Shaping a minibinder against a YqcC-like domain

A lone tryptophan marks this site on a YqcC-like domain-containing protein from Pseudoalteromonas. It belongs to a largely hydrophobic helical stretch, flanked by loops that offer proline rings and backbone hydrogen-bonding groups.

The target sequence: MSYSITQLLTQLQGELANAGLWQDKPVAEHLLQSSQPFCVDTLRFEQWLQFVFIPIMRALIHARHPLPSAIALTPMAEVYWSGRYAQLHTVLKRIDITLGGGE

The starting binder, a helical design of 64 residues: SMIREFREFAALILRELPKMGQPLYNIYRYMLKKAGGTEEQLEEFKRVFLEVKEKVKKEKEAAQ

Here is the predicted structure of the unmutated complex.
Amino acid sequence: MSYSITQLLTQLQGELANAGLWQDKPVAEHLLQSSQPFCVDTLRFEQWLQFVFIPIMRALIHARHPLPSAIALTPMAEVYWSGRYAQLHTVLKRIDITLGGGE
Amino acid sequence: SMIREFREFAALILRELPKMGQPLYNIYRYMLKKAGGTEEQLEEFKRVFLEVKEKVKKEKEAAQ
């Protein structure tokens, strides 16, 4: 089955919610001002996906801009979610392939 | 080019989602480093981000 990046982002949100990782509370704004990729010093990986990755991707898609192609979300999932959340690993792998053109 | 694309994306993001400007820059800097970007390219990238921030700031001041 082939999915658009818009469909995959919706699926990512759903799988985060299914795993109990989607939160209703916003993160404090200063935590978004990390100087580190993925906000690794201030956010959990699931928080970065919810509050940074998804909003940025949706804004770029809405504006019809090219999308980042080499983020490599799969290795981050392997670091933080080793042995857990199989569906999240699957959807993030699909996103990486779709953005990177299936290397 | 990645720097040209970033300039356009940063302007859009800083207008629409201002708190996401820094996270967007961090992702693109990371991607440039992974693609083998030189220190000169990374410094140019930093200069572009600062230029776009100043441009958007002036646009918002003019609209007040």

Every structure and outcome here comes from a computational prediction, and none from an experiment. Each mutant is built on the best design so far, called the reference, and replaces it only by ranking higher.

1. What does P23K do in the binder's second helix? Result: it is predicted to weaken binding greatly, and the start remains the reference. Binder Pro23 rests against target Leu32 and Val52. The mutant cannot be placed reliably, so its contacts are unknown, but a long, charged lysine probably fits poorly between these hydrophobic residues.

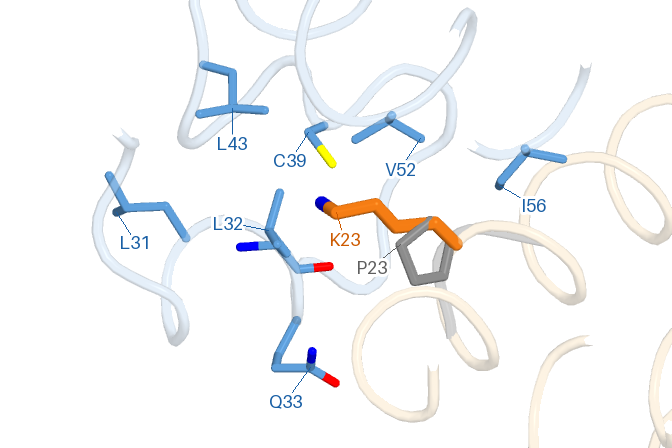
P23K laid onto the reference pose, with the old side chain gray, the new one orange and target residues, including Leu32 and Val52, blue. Each close-up shows one of several predicted models, with close polar atoms joined by dashes; a bond that most other predictions lack is treated as absent in the text.

2. How does M20L fare, one turn earlier? Result: it ranks far higher and becomes the reference. Binder Met20 touches target Phe51 and Ile56, whereas leucine keeps Ile56 and trades Phe51 for Leu32 and Val52. Both side chains are hydrophobic, so the gain likely comes from shape, with the shorter, less flexible leucine settling better into this patch.

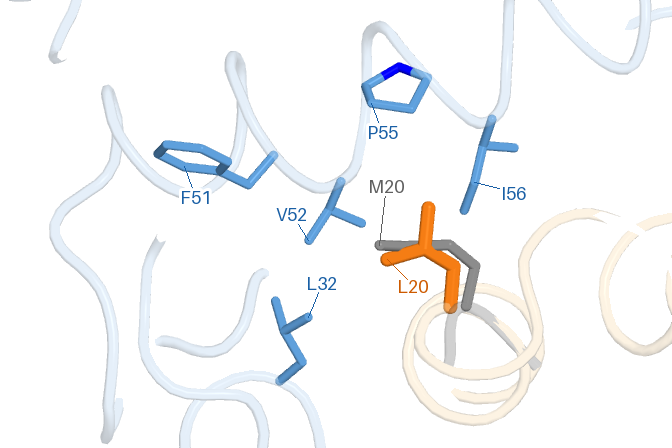
M20L among target Leu32, Phe51, Val52, Pro55 and Ile56.

3. What comes of I13M/L20I? Result: the pair is predicted to be very harmful and is dropped. Binder Met13 keeps isoleucine's contact with target Ile56 and adds Ala59. Binder Ile20 also holds target Ile56, but exchanges Leu32 and Val52 for Pro55. Isoleucine branches nearer the backbone than leucine and may sit awkwardly here, though either change could be responsible.

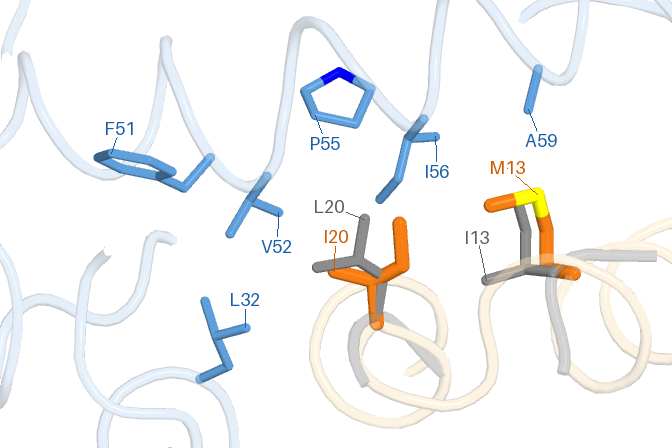
I13M/L20I with target Leu32, Val52, Pro55, Ile56 and Ala59.

4. What about F45M, in the third helix? Result: it is predicted to strengthen binding and is carried forward. Neither side chain has a lasting contact with the target, although binder Ile27 now reaches target Pro37. The binder's own helices may pack differently, but direct contacts do not explain the gain.

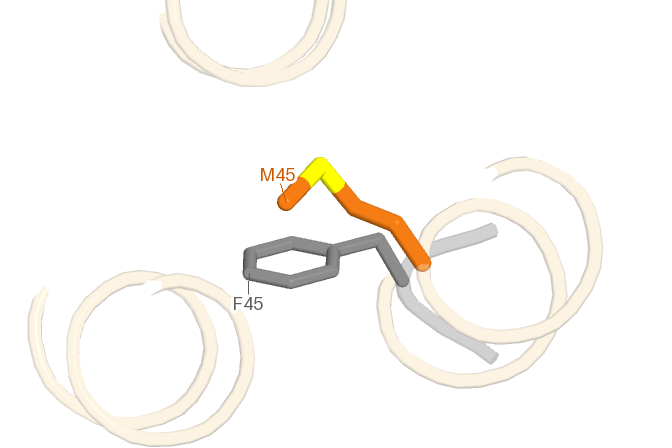
F45M, with no target residue near enough to draw.

5. How does N26R compare, in the second helix? Result: the ranking holds about level, so asparagine stays. Binder Asn26 hydrogen-bonds to the backbone of target Ser34 and Gln36. Arginine bonds to the target's Ser35 backbone instead, while binder Gln22 picks up that of Ser34. One way of holding this loop seems as good as the other.

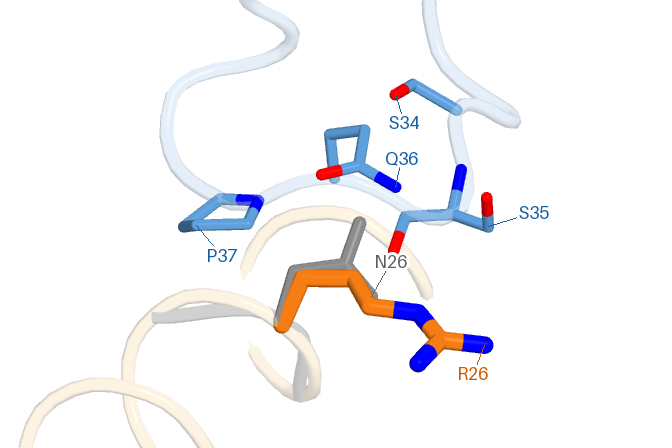
N26R beside target Ser34, Ser35, Gln36 and Pro37.

6. What happens with K19H? Result: it is predicted to be harmless, with no gain to keep. Like lysine, binder His19 lies against target Glu29 and Leu32 and makes a backbone hydrogen bond with Gln33, which plausibly needs no particular side chain. Binder Leu20 loses target Leu32 at no evident cost.

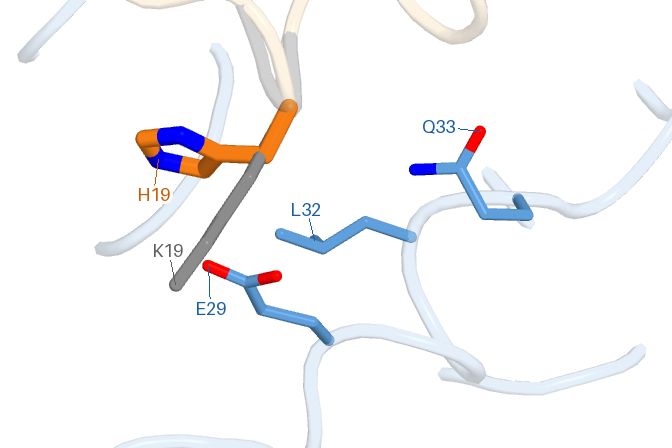
K19H with target Glu29, Leu32 and Gln33.

7. Where does E8I/F9A, in the first helix, land? Result: it ranks higher, and both changes join the reference. Binder Ile8 settles against target His65, which glutamate only grazed. Binder Phe9 spanned target Leu60 and His65 through Pro68, while alanine just brushes Leu60 and His65. Nearby, binder Glu5 gains a backbone hydrogen bond with target His65. Removing the ring may let the helix reseat, but neither change can be credited alone.

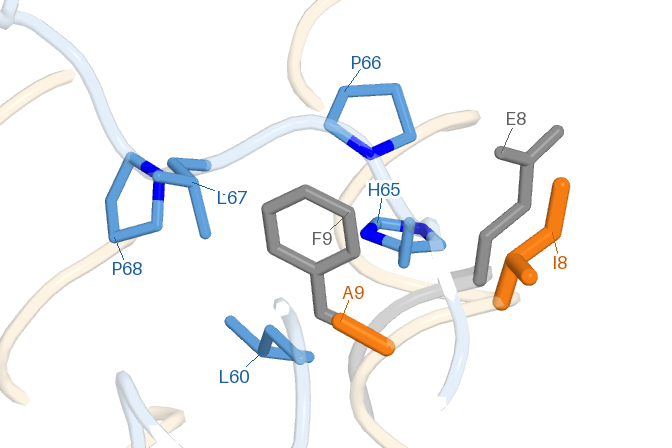
E8I/F9A near target Leu60 and His65 through Pro68.

8. What is the effect of I8E/A11P? Result: predicted binding hardly moves, and the reference stands. Binder Glu8 touches target His65 as isoleucine did, and binder position 11 has no lasting target contact either way. Proline usually strains a helix, yet neither that nor the loss of binder Glu5's hydrogen bond produces a net penalty.

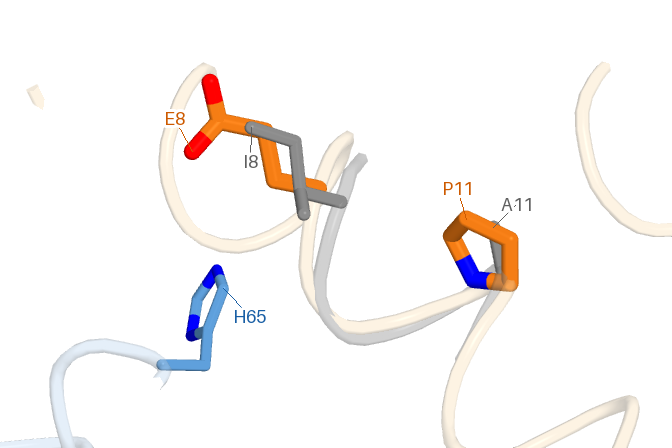
I8E/A11P with target His65.

9. How does Q22I/K34G turn out? Result: it ranks about the same and is set aside. Binder Ile22 takes over glutamine's contact with target Gln33, while Gly34 gives up lysine's hydrogen bond to the backbone of target Ala70. Binder Asn26 also loses target Ser35 and Gln36. These polar contacts may be worth little because water competes for them.

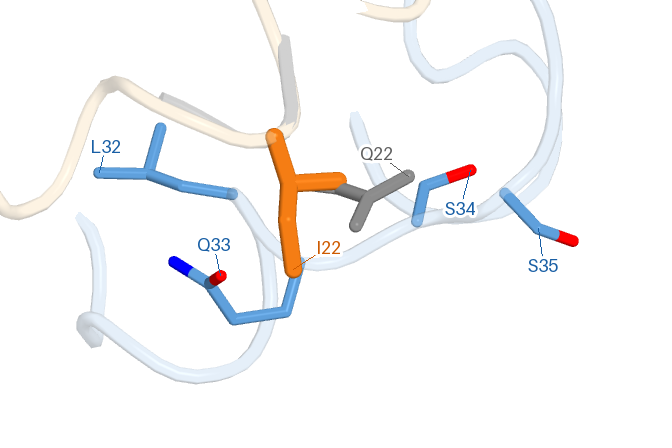
Q22I beside target Leu32, Gln33, Ser34 and Ser35.

10. What does I13V/Y30F do? Result: the pair is predicted to be harmless, leaving the reference in place. The shorter binder Val13 only skims target Leu60, which isoleucine leaned on. Binder Phe30 meets target Pro37 and Phe38 just as tyrosine did, suggesting that the ring makes this contact and the hydroxyl is dispensable.

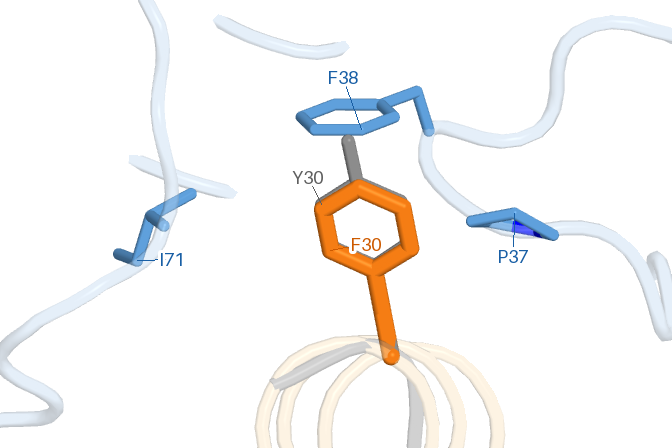
Y30F with target Pro37, Phe38 and Ile71.

11. And I13F on its own? Result: it ranks level with the reference and is not kept. Binder Phe13 retains target Leu60 and adds Ile56 and Ala59. Meanwhile binder Leu12 loses target Ala59, and binder Leu20 loses target Val52. The larger ring appears to redistribute the packing without improving it.

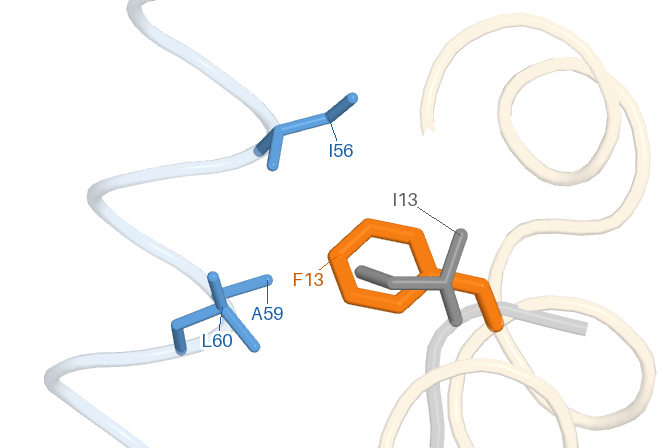
I13F with target Ile56, Ala59 and Leu60.

12. What follows from R4E/I8E? Result: binding is predicted to stay much the same, so the reference holds. Binder position 4 makes no lasting target contact with either charge, and binder Glu8 again touches target His65. This second return to glutamate hints that F9A mattered more in mutant 7, although neither return comes alone.

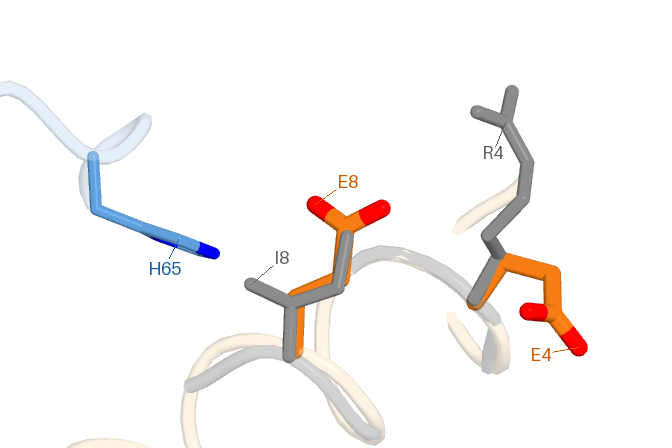
R4E/I8E with target His65.

13. How does P23F fare? Result: it ranks far lower, and proline stays. Binder Phe23 keeps target Leu32 and Val52 and adds Ser34 and Cys39. However, binder Lys19 and Gln22 both lose target Gln33, and binder Ile27 loses target Ile71. Together with P23K, this suggests a tight space where a bulky side chain pries its neighbors off the target.

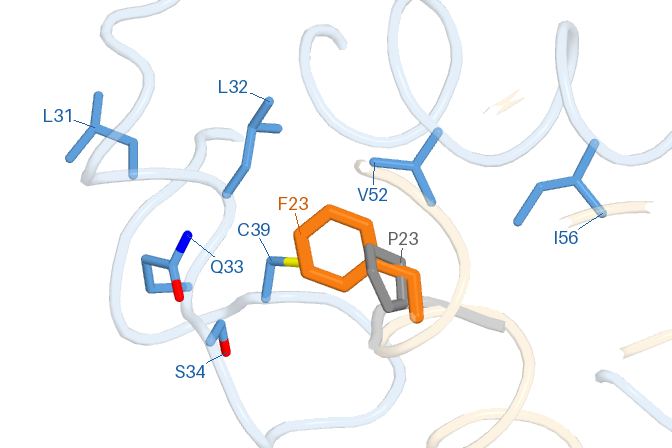
P23F among target Leu32, Gln33, Ser34, Cys39 and Val52.

14. What about L12W, in the first helix? Result: it is predicted to be neither helpful nor harmful, and leucine remains. Binder Leu12 covers target Ala59 and Ala63. Tryptophan keeps Ala63, reaches target His65 and hydrogen-bonds to the Ala59 backbone, while binder Glu5 loses its bond with His65. The gains and losses may cancel.

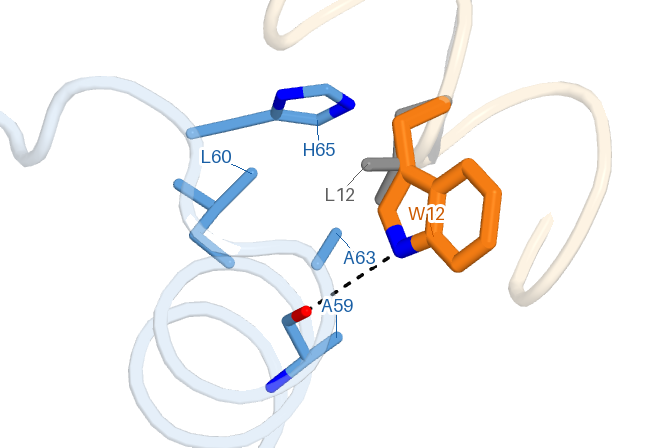
L12W with target Ala59, Leu60, Ala63 and His65.

15. Where does I8L/K19T land? Result: it roughly ties with the reference, which stays. Binder Leu8 has only a glancing contact with target His65, though binder Leu12 now reaches that residue. Binder Thr19 preserves lysine's contact with target Glu29 and the backbone bond with Gln33, again suggesting that lysine itself is optional.

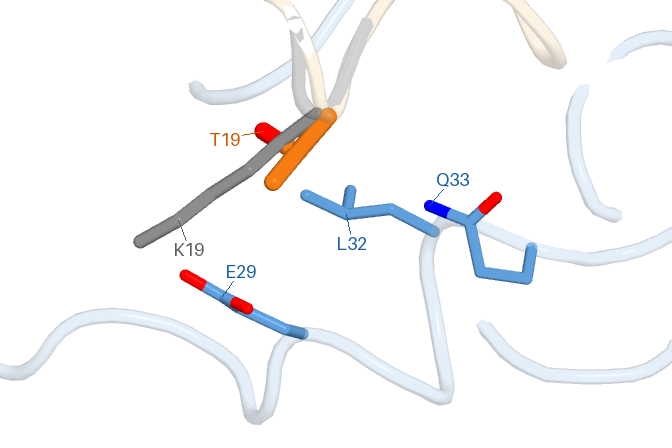
K19T with target Glu29, Leu32 and Gln33.

16. What comes of K19E/P23A? Result: the pair is predicted to be harmless but is not adopted. Binder Glu19 keeps lysine's contacts and adds target Leu32, despite sharing a negative charge with target Glu29. Binder Ala23 loses target Leu32 but holds Val52. Set against lysine and phenylalanine there, alanine suggests that small size matters more than proline's ring.

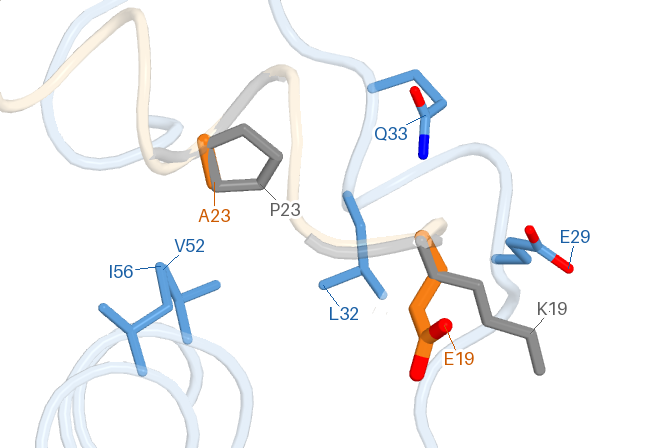
K19E/P23A with target Glu29, Leu32, Gln33 and Val52.

17. What does A9R/L20K do? Result: it is predicted to weaken binding and is dropped. Binder Arg9 reaches further than alanine, lying on target Leu60 and Pro66 and bonding to the Pro66 backbone. Binder Lys20 keeps target Pro55 and Ile56, loses Val52 and bonds to the Phe51 backbone. A charge in this hydrophobic patch is a likely cost, but renewed bulk at binder position 9 could also contribute.

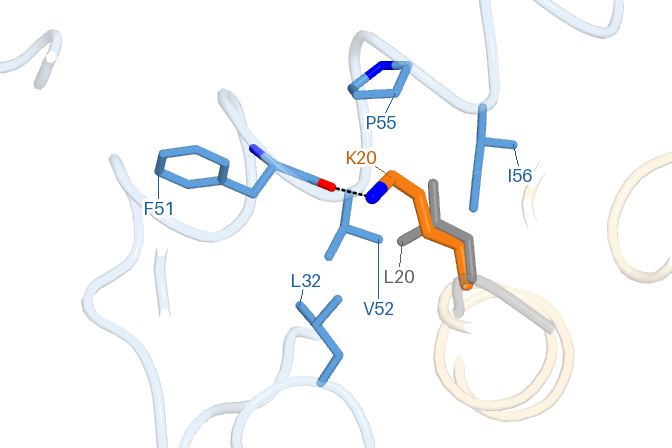
L20K among target Leu32, Phe51, Val52, Pro55 and Ile56.

The best design overall is mutant 7, which carries E8I/F9A/M20L/F45M. It ranks far higher than the start, and its interface is predicted with confidence.

Its sequence: SMIREFRIAAALILRELPKLGQPLYNIYRYMLKKAGGTEEQLEEMKRVFLEVKEKVKKEKEAAQ

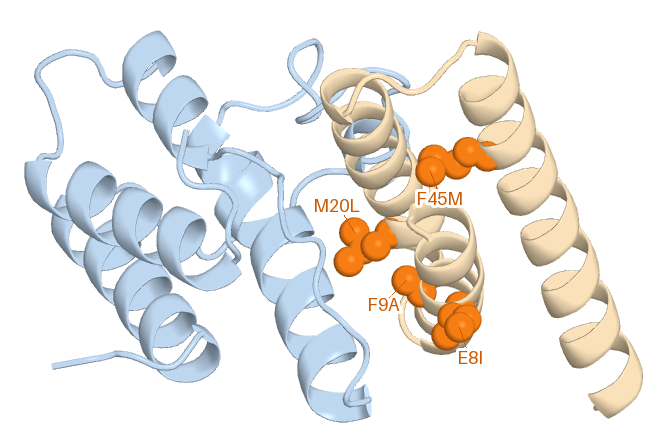
The final complex, with the target pale blue, the binder pale orange and side chains that differ from the start as orange spheres.

The predictions favor a binder whose second helix lays well-fitted hydrophobic side chains across the site. The clearest preferences are leucine at binder position 20, against target Val52, Pro55 and Ile56, and a small residue, proline or alanine, at binder position 23. Binder Leu24, Ile27, Tyr28 and Met31 extend this face over target Ile56, Trp48, Pro68 and Ile71, though none is varied here. At binder position 30, either tyrosine or phenylalanine covers target Pro37 and Phe38.

The predictions also favor binder Ala9 paired with Ile8, and Met45 away from the interface. Binder positions 12 and 13 accept hydrophobic side chains of different sizes, and positions 19, 22, 26 and 34 tolerate the replacements tried. The main thing to avoid is a long or bulky side chain at binder position 23. At position 20, methionine ranks far below leucine, and isoleucine and lysine are suspect, though each is seen only alongside another change.